The target is a Streptomyces protein containing a ParB/Srx family N-terminal domain, and its partner here is an 86-residue minibinder.

Target sequence: MLGIIPTATVLDMLTVDDDDTPDALYVRDVLDHKRRSEHYPHLLEEIRQDGLALPIMIRTYNGRPWLVDGHHRVAAAIDLGITSLVWSDLPVELEDRPHNPMMRGGWGPYRPAA

Starting binder sequence: MKKKEKLSADEVFELLAEPGGDVIKKRFSESKVEALYIPGKDEDGEIIRFRIRREGDKVTVKAFNEDGKLLDEVTVTFEKFLELLS

Computed backbone of the complex, before any changes:
């Protein structure tokens, strides 16, 4: 399934990304760390020139939405004033890892209310 | 053999419209988006990846299988692109 979602709504989603922010619960909590990556300035310029080409990935776990992929793109969207994002409940890039939460039970598609 | 080796132009647009043709049309109509990558599936459930690039009035759609092999490349006008996704 494919959709369009307000960027601000994604900030309130749960995050699978807990690298340097072990207490992080929400997407908004990890964005400063993503901005500090070495390639972030190049990502910003690429998005500024071409727009956001890659959908973010959203899945459901225990009745709640989780951002599974696209945290750098959310950070870039905020920094560039992009107010909506394309999302997919399918893998947009790369293979899923065997131990990834997406490969274990309890995960399902994202189905926003009509 | 499960993976596609070739698609026709009609098959490319049929498969592209299924994941969210209305979303794709809206995104290219409402913003200055020049490219969009769309994950999808063929009729057998195998992963097909689409790259859509708009350059003015021209839209090029590339379809790739899971291994990254180009299955087809189609270039149409933007008006025709919107019609084919309907």
């Amino acid at each position: 399934m494919l959709g369009i979602i307000p960027t601000a709504t994604v900030l309130d989603m749960l995050t699978v990304d807990d690298d340097d922010t072990p207490d992080a619960l929400y997407v908004r909590d990890v964005l400063d760390h993503k901005r500090r990556s070495e390639h972030y300035p190049h990502l910003l310029e690429e998005i500024r020139q071409d727009g956001l080409a890659l959908p973010i990935m959203i899945r459901t776990y225990n009745g709640r939405p989780w951002l599974v992929d696209g945290h750098h793109r959310v950070a870039a969207a905020i920094d560039l004033g992009i107010t909506s994002l394309v999302w997919s409940d399918l893998p947009v890039e790369l293979e899923d890892r065997p131990h990834n939460p997406m490969m274990r039970g309890g995960w399902g598609p994202y189905r926003p209310a009509a | 053999m499960k993976k596609k080796e070739k698609l026709s132009a009609d098959e490319v647009f049929e498969l592209l419209a299924e994941p969210g043709g209305d979303v794709i049309k809206k995104r290219f109509s409402e913003s200055k988006v020049e490219a969009l990558y769309i994950p999808g599936k063929d009729e057998d459930g195998e992963i097909i990846r689409f790259r859509i690039r708009r350059e003015g009035d021209k839209v090029t759609v590339k379809a790739f299988n899971e291994d990254g092999k180009l299955l087809d490349e189609v270039t149409v006008t933007f008006e025709k692109f919107l019609e084919l996704l309907s």

The site on the target combines strand residues L2 to I4, V86 and S88 with two mostly loop stretches, D50 to P55 and L90 to D96. It offers both hydrophobic side chains and backbone groups available for hydrogen bonding. All structures and binding changes below are computed, and none has been checked by experiment.

Each candidate is compared with the reference, meaning the best design so far, which is initially the starting binder.

## V23F, A35Y and L36F

Binder V23 rests against target L2, G3 and I4. Binder A35 and L36 graze target L52 and A53, with L36 also brushing V86. Does making all three aromatic send predicted binding up, down or nowhere?

Down. The candidate cannot be placed reliably on the target, so its contacts are unknown. The rings may crowd the interface, but no single edit can be blamed.

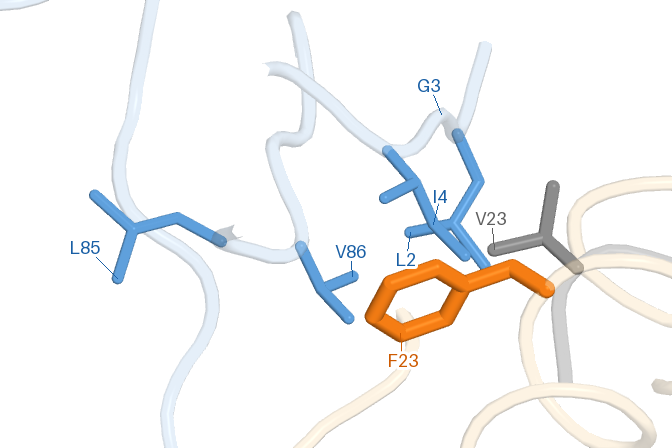
V23F overlaid on the reference pose, with the old side chain gray, the new one orange, and target L2, G3, I4, L85 and V86 blue. Each close-up shows one of several predicted models, with close polar atoms joined by dashes; the description keeps to bonds found in a majority of the models.

## P19Y, Y37W and P39K

Binder P19 and Y37 form backbone hydrogen bonds with target L2 and A53, respectively. Y37 also lies against target A53 and L54, while binder P39 nestles among target S88 and L90 to V92. Are these edits harmful or helpful to the complex?

Harmful, by prediction, and no trustworthy pose emerges. A long, charged lysine may be a poor substitute for the compact P39, though either other edit could matter too.

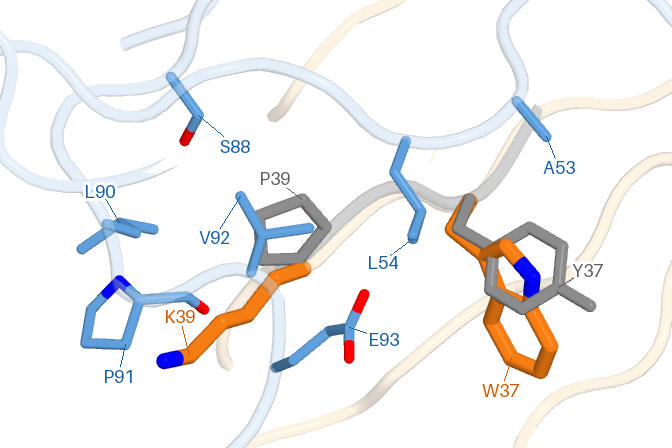
Y37W and P39K overlaid on the reference pose, near target A53, L54, S88 and L90 to E93.

## V33N, Y37K and D72Q

Binder V33 only skims target D50, Y37 leans on target A53 and L54, and binder D72 has no lasting contact. Would this candidate lose grip on the target?

Yes, its grip is expected to loosen. Its placement is uncertain, but Y37K is a reasonable suspect, since it trades a broad packing surface for a flexible, charged chain.

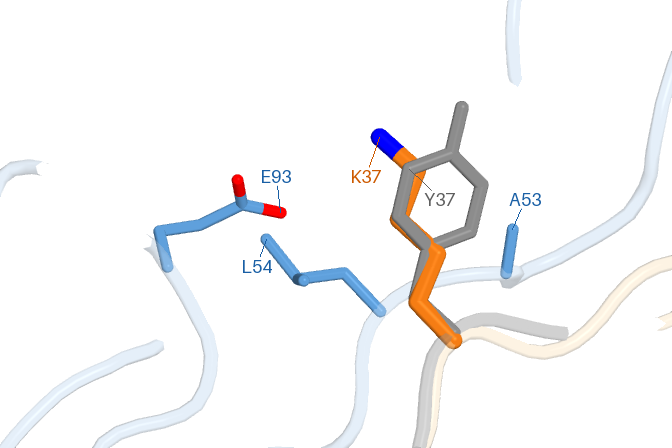
Y37K beside target A53, L54 and E93.

## L36Q

L36, on the binder's first strand, lightly touches target L52, A53 and V86. With glutamine here, is binding up, down or flat?

Down, says the prediction, with no dependable pose to inspect. Glutamine's amide needs hydrogen-bond partners, and this hydrophobic patch probably offers too few.

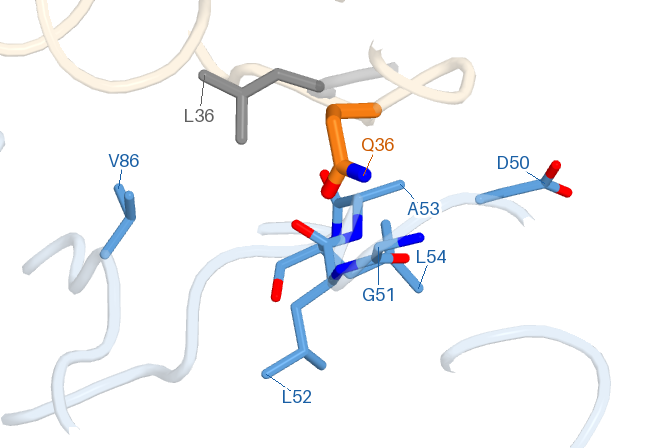
L36Q overlaid on the reference pose, with target D50 to L54 and V86.

## L36F, I38V and K41Y

Along the same binder strand, L36 brushes target L52, A53 and V86, I38 presses on target L2, and K41 just reaches target L90. Does this trio of edits harm or help?

It harms predicted binding. The bound arrangement is unresolved, so contacts cannot tell us which edit is responsible.

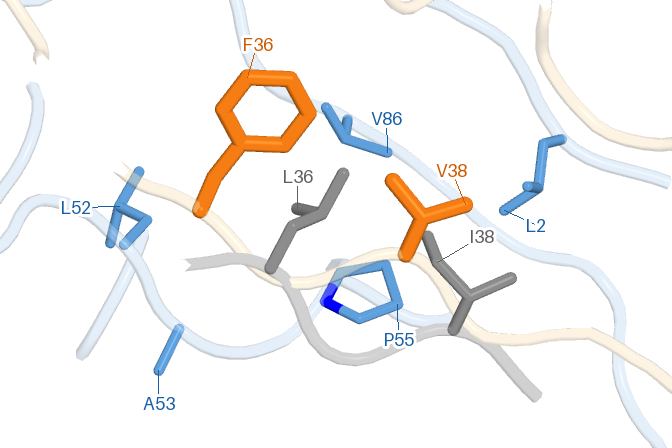
L36F and I38V with target L2, L52, A53, P55 and V86.

## E34P, Y37F and R49M

Binder E34 sits near the similarly charged target D50, and Y37 covers target A53 and L54. Binder R49 hydrogen bonds to the backbone of target P91 and V92. Would these edits loosen the binder's hold?

Yes, the computed hold is weaker, and the pose is unclear. Methionine cannot replace arginine's side-chain hydrogen bonds, proline restricts the backbone, and phenylalanine lacks tyrosine's hydroxyl. Any of these might outweigh relief from charge repulsion.

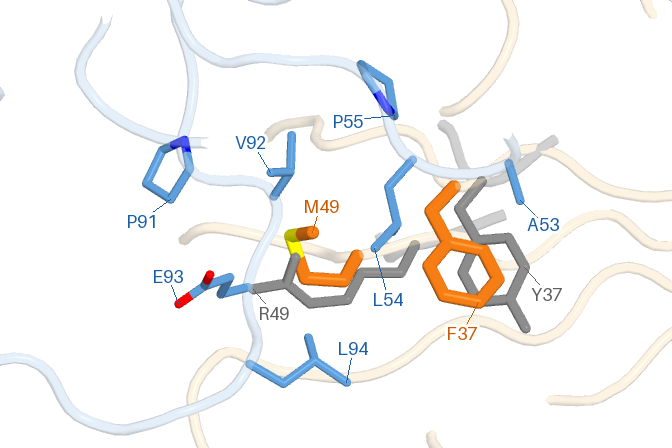
Y37F and R49M with target A53 to P55 and P91 to L94.

## I38V

Binder I38 contacts target L2, and valine shortens it by one carbon. Does binding rise, fall or stay flat?

It rises sharply in the prediction, and this candidate becomes the reference. V38 still meets target L2, while binder I47 now settles against target L90. The smaller side chain may let the binder's sheet seat more comfortably. The same edit was part of the losing combination with L36F and K41Y, where its companions masked the benefit.

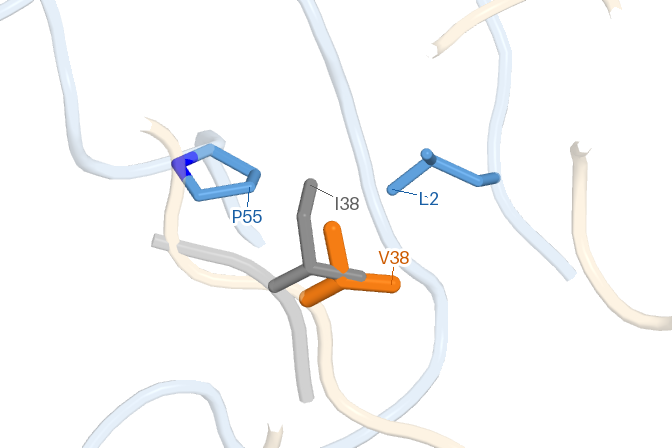
I38V beside target L2 and P55.

## V38L

Binder V38 rests on target L2. Leucine adds a carbon back and moves the branch point away from the backbone. Is that harmful or helpful?

Very harmful to predicted binding. L38 still touches target L2, but binder I24 loses that same partner, and binder I47 loses target L90. With valine ahead of both larger residues, space here appears limited.

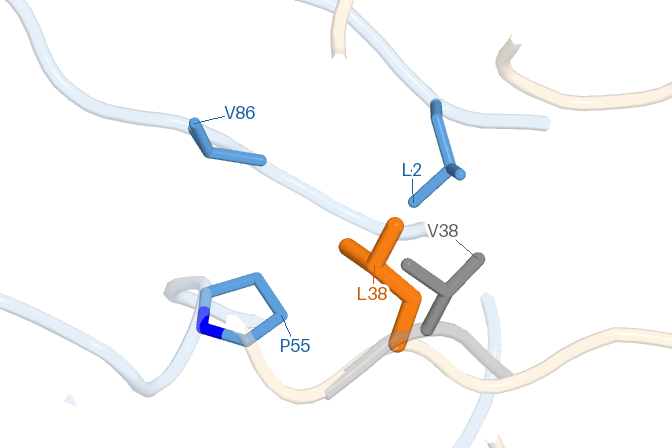
V38L with target L2, P55 and V86.

## V23S

V23, in the binder's second helix, lies across target L2, G3 and I4. Would serine cost the binder its grip?

Yes, the modelled grip loosens greatly, leaving no reliable pose. Small, polar serine probably covers this hydrophobic surface poorly. The earlier loss involving V23F is compatible with a size limit too, though other edits accompanied it.

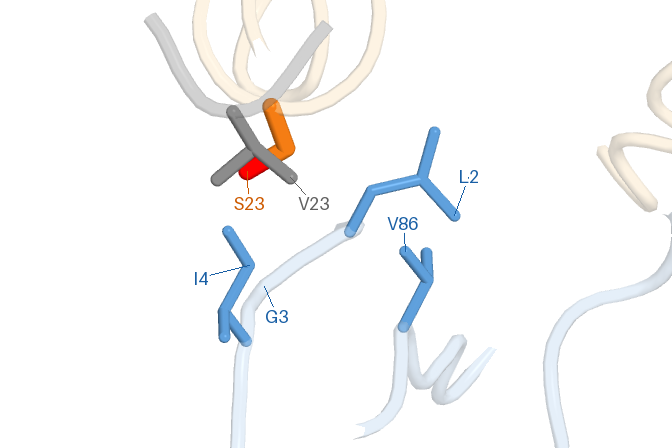
V23S with target L2, G3, I4 and V86.

## I24M

Next along that helix, binder I24 also leans on target L2. Does methionine move binding up, move it down or leave it flat?

Far down, according to the calculation, which cannot settle on a bound arrangement. Methionine is hydrophobic too, so isoleucine's stiffer, branched shape may be what matters.

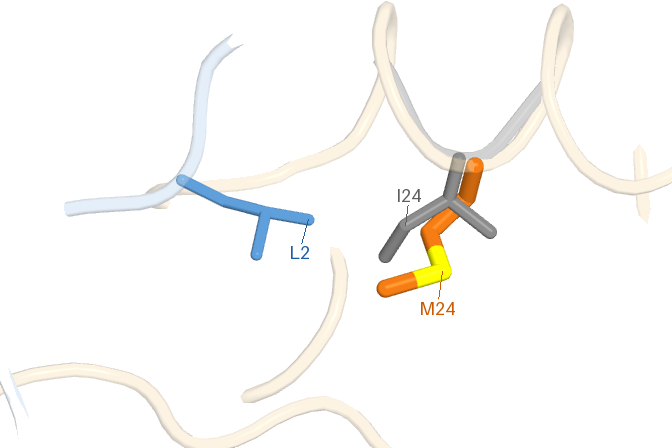
I24M overlaid on the reference pose beside target L2.

## Y37I

Binder Y37 pairs its backbone with target A53 and lies against A53 and L54. Does isoleucine help or harm the complex?

It is predicted to do substantial harm. The backbone bond and L54 contact survive, but packing against A53 goes. Binder P39, I47 and R49 also lose their packing with target P91, L90 and L94, respectively. Tyrosine's particular shape may help position this whole side of the interface.

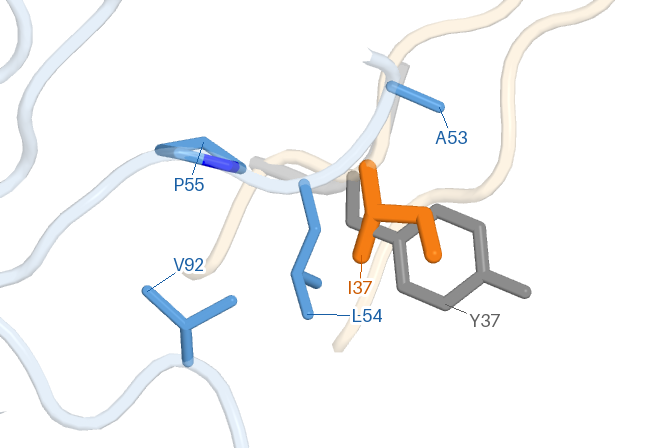
Y37I with target A53, L54, P55 and V92.

## G40V

G40, in the binder's first strand, makes only glancing contact with target L90. Would a valine here weaken the grip?

No, the predicted grip tightens, and G40V joins the reference. V40 itself still hardly reaches L90, while binder I47 shifts from target L90 to P91. These contacts do not readily explain the gain. Valine favors strands much more than glycine does, so it may steady the binder.

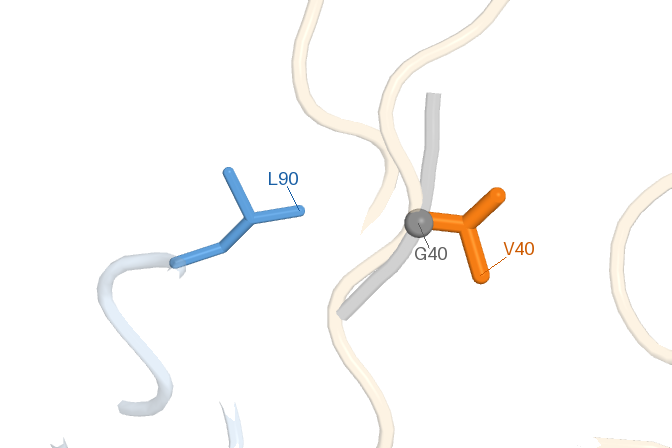
G40V beside target L90.

## R27V, R49Y and G68K

In the current reference, binder R27 hydrogen bonds to the backbone of target L52 and rests on V86. Binder R49 bonds to the backbone of target P91 and E93 and lies along E93 and L94. Binder G68 has no steady partner. Is binding up, down or flat with these edits?

Up, by prediction, and all three carry forward. Y49 spreads across target P91 to L94, K68 reaches target L94, and V27 only grazes V86. Binder V33 also gains contact with target G51. Broader coverage of the target loop may more than repay the lost hydrogen bonds, though the edits' contributions cannot be separated.

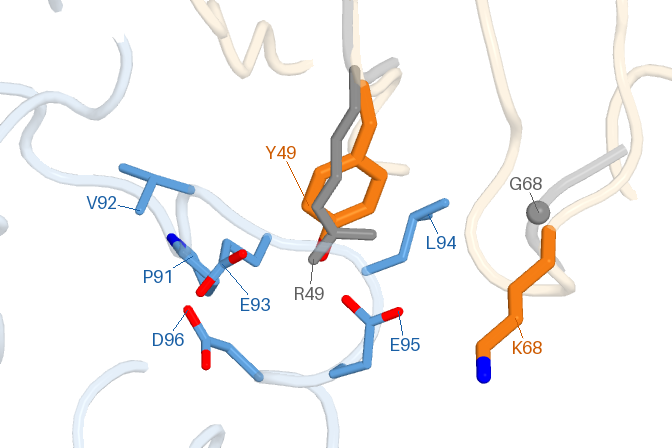
R49Y and G68K along target P91 to D96.

## K3R, I24R and K41M

Binder K3 has no persistent target contact, I24 sits against target L2, and K41 now lies on target L90. Are these replacements helpful or harmful?

Strongly harmful in the model. R3 remains unengaged and M41 keeps the L90 contact, but R24 loses L2. That makes I24R the likeliest cause, consistent with this position's sensitivity to methionine.

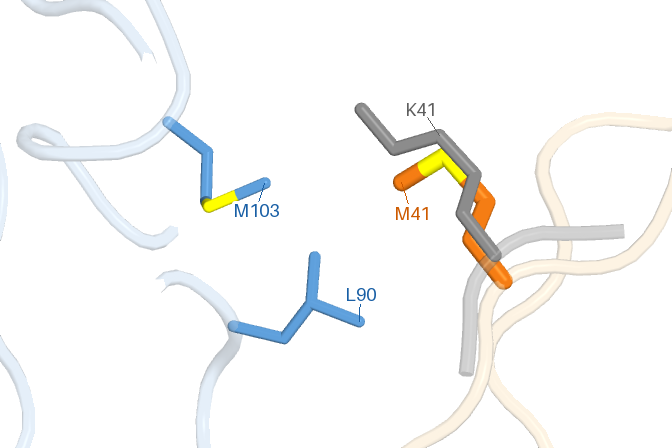
K41M with target L90 and M103.

## P19N, R51H and K68R

Binder P19 now only brushes target L2. Binder R51 skims target L94, while K68 rests against it. Would this candidate lose grip?

No, its grip is expected to tighten, and it becomes the reference. R68 hydrogen bonds to the backbone of target L94 and lies against L94 and E95. N19 stays marginal, and H51 has no steady contact. Arginine's combination of reach and hydrogen-bond donors is a plausible explanation, although K68R is not tested alone.

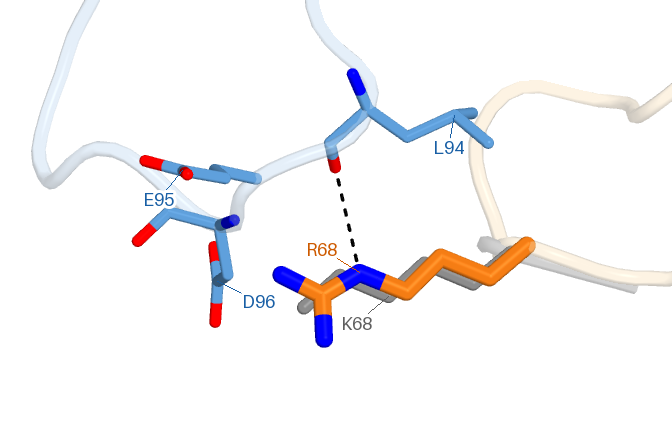
K68R beside target L94, E95 and D96.

## E34I, I47A and R68L

Binder E34 shares a backbone hydrogen bond with target D50 despite their like charges. Binder I47 contacts target L90 and P91, and R68 engages target L94 and E95. Does binding go up, go down or hold level?

Predicted binding goes down. I34 keeps the backbone bond and settles against D50, and binder Y37 gains packing with target A53 and L94. However, A47 loses its target contacts, and L68 touches L94 without the hydrogen bond or the E95 contact. Those losses probably outweigh the gains.

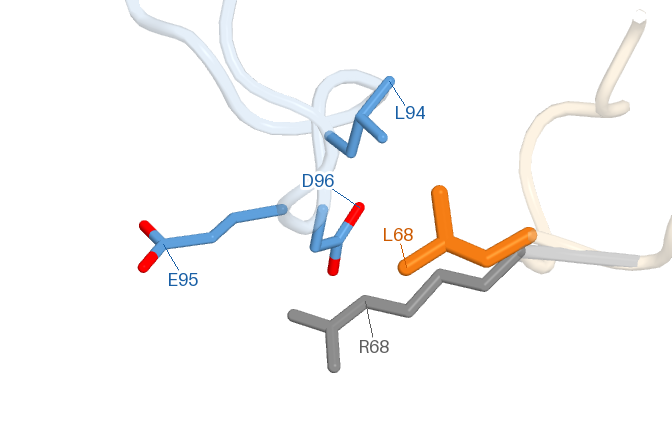
R68L beside target L94, E95 and D96.

## L36F

Binder L36 now sits against target V86. Is phenylalanine here harmful or helpful?

Neither: the prediction is roughly neutral, so the reference keeps leucine. F36 touches target A53, P55 and V86, binder V23 gains contact with V86, and binder E34 is no longer close to the charge of target D50. The contacts look favorable and do not explain the flat result. The ring is tolerated here, though it need not have been in the earlier combinations built on the starting binder.

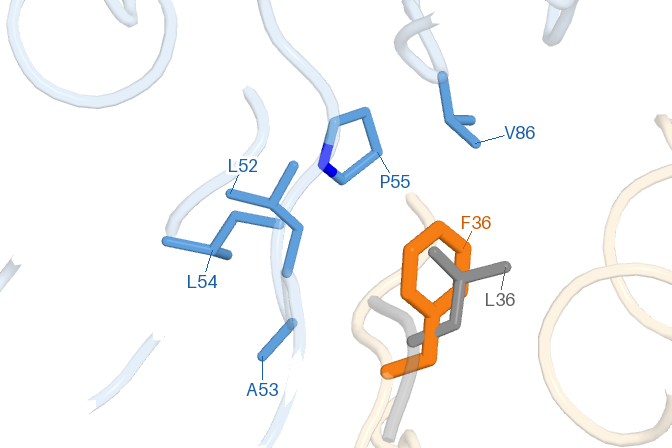
L36F with target L52 to P55 and V86.

## What the target wants

The best design overall carries P19N, R27V, I38V, G40V, R49Y, R51H and G68R, and is predicted to bind far better than the start.

Its sequence: MKKKEKLSADEVFELLAENGGDVIKKVFSESKVEALYVPVKDEDGEIIYFHIRREGDKVTVKAFNEDRKLLDEVTVTFEKFLELLS

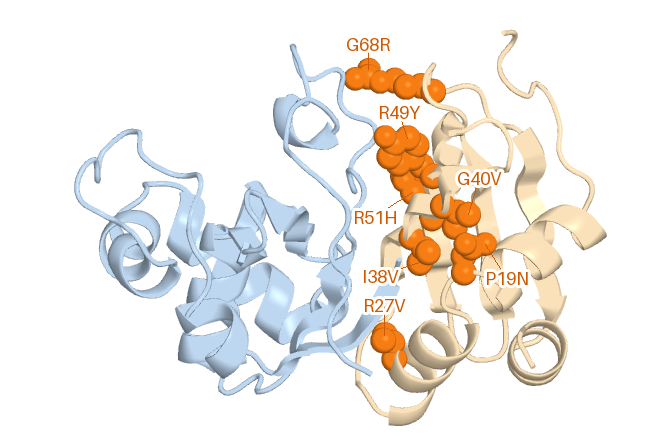
The whole final complex, with the target pale blue, the binder pale orange, and side chains that differ from the start as orange spheres.

Around target L2, the predictions favor compact, branched hydrophobic residues: binder V23, I24 and V38, with K26 alongside on target I4. Along the binder's first strand and the loop before it, they favor nonpolar leucine or phenylalanine at 36 and tyrosine at 37, with backbone hydrogen bonds from binder E34 and Y37 to target D50 and A53. Valine is preferred to glycine at binder position 40.

The predictions also favor broad coverage of the target loop from L90 to E95. Binder P39, K41 and I47 cover its beginning, the rings of Y49 and F64 meet target L94, and R68 adds a hydrogen bond to the target's backbone. This part of the advice rests on modelled contacts and combined edits, so it is less certain position by position.

On the binder, the predictions argue against polar residues at 23 and 36, long flexible ones at 24, isoleucine at 37, and the larger leucine or isoleucine at 38. Hydrophobicity alone does not appear to be enough for this site: the side chain's size and shape have to fit as well.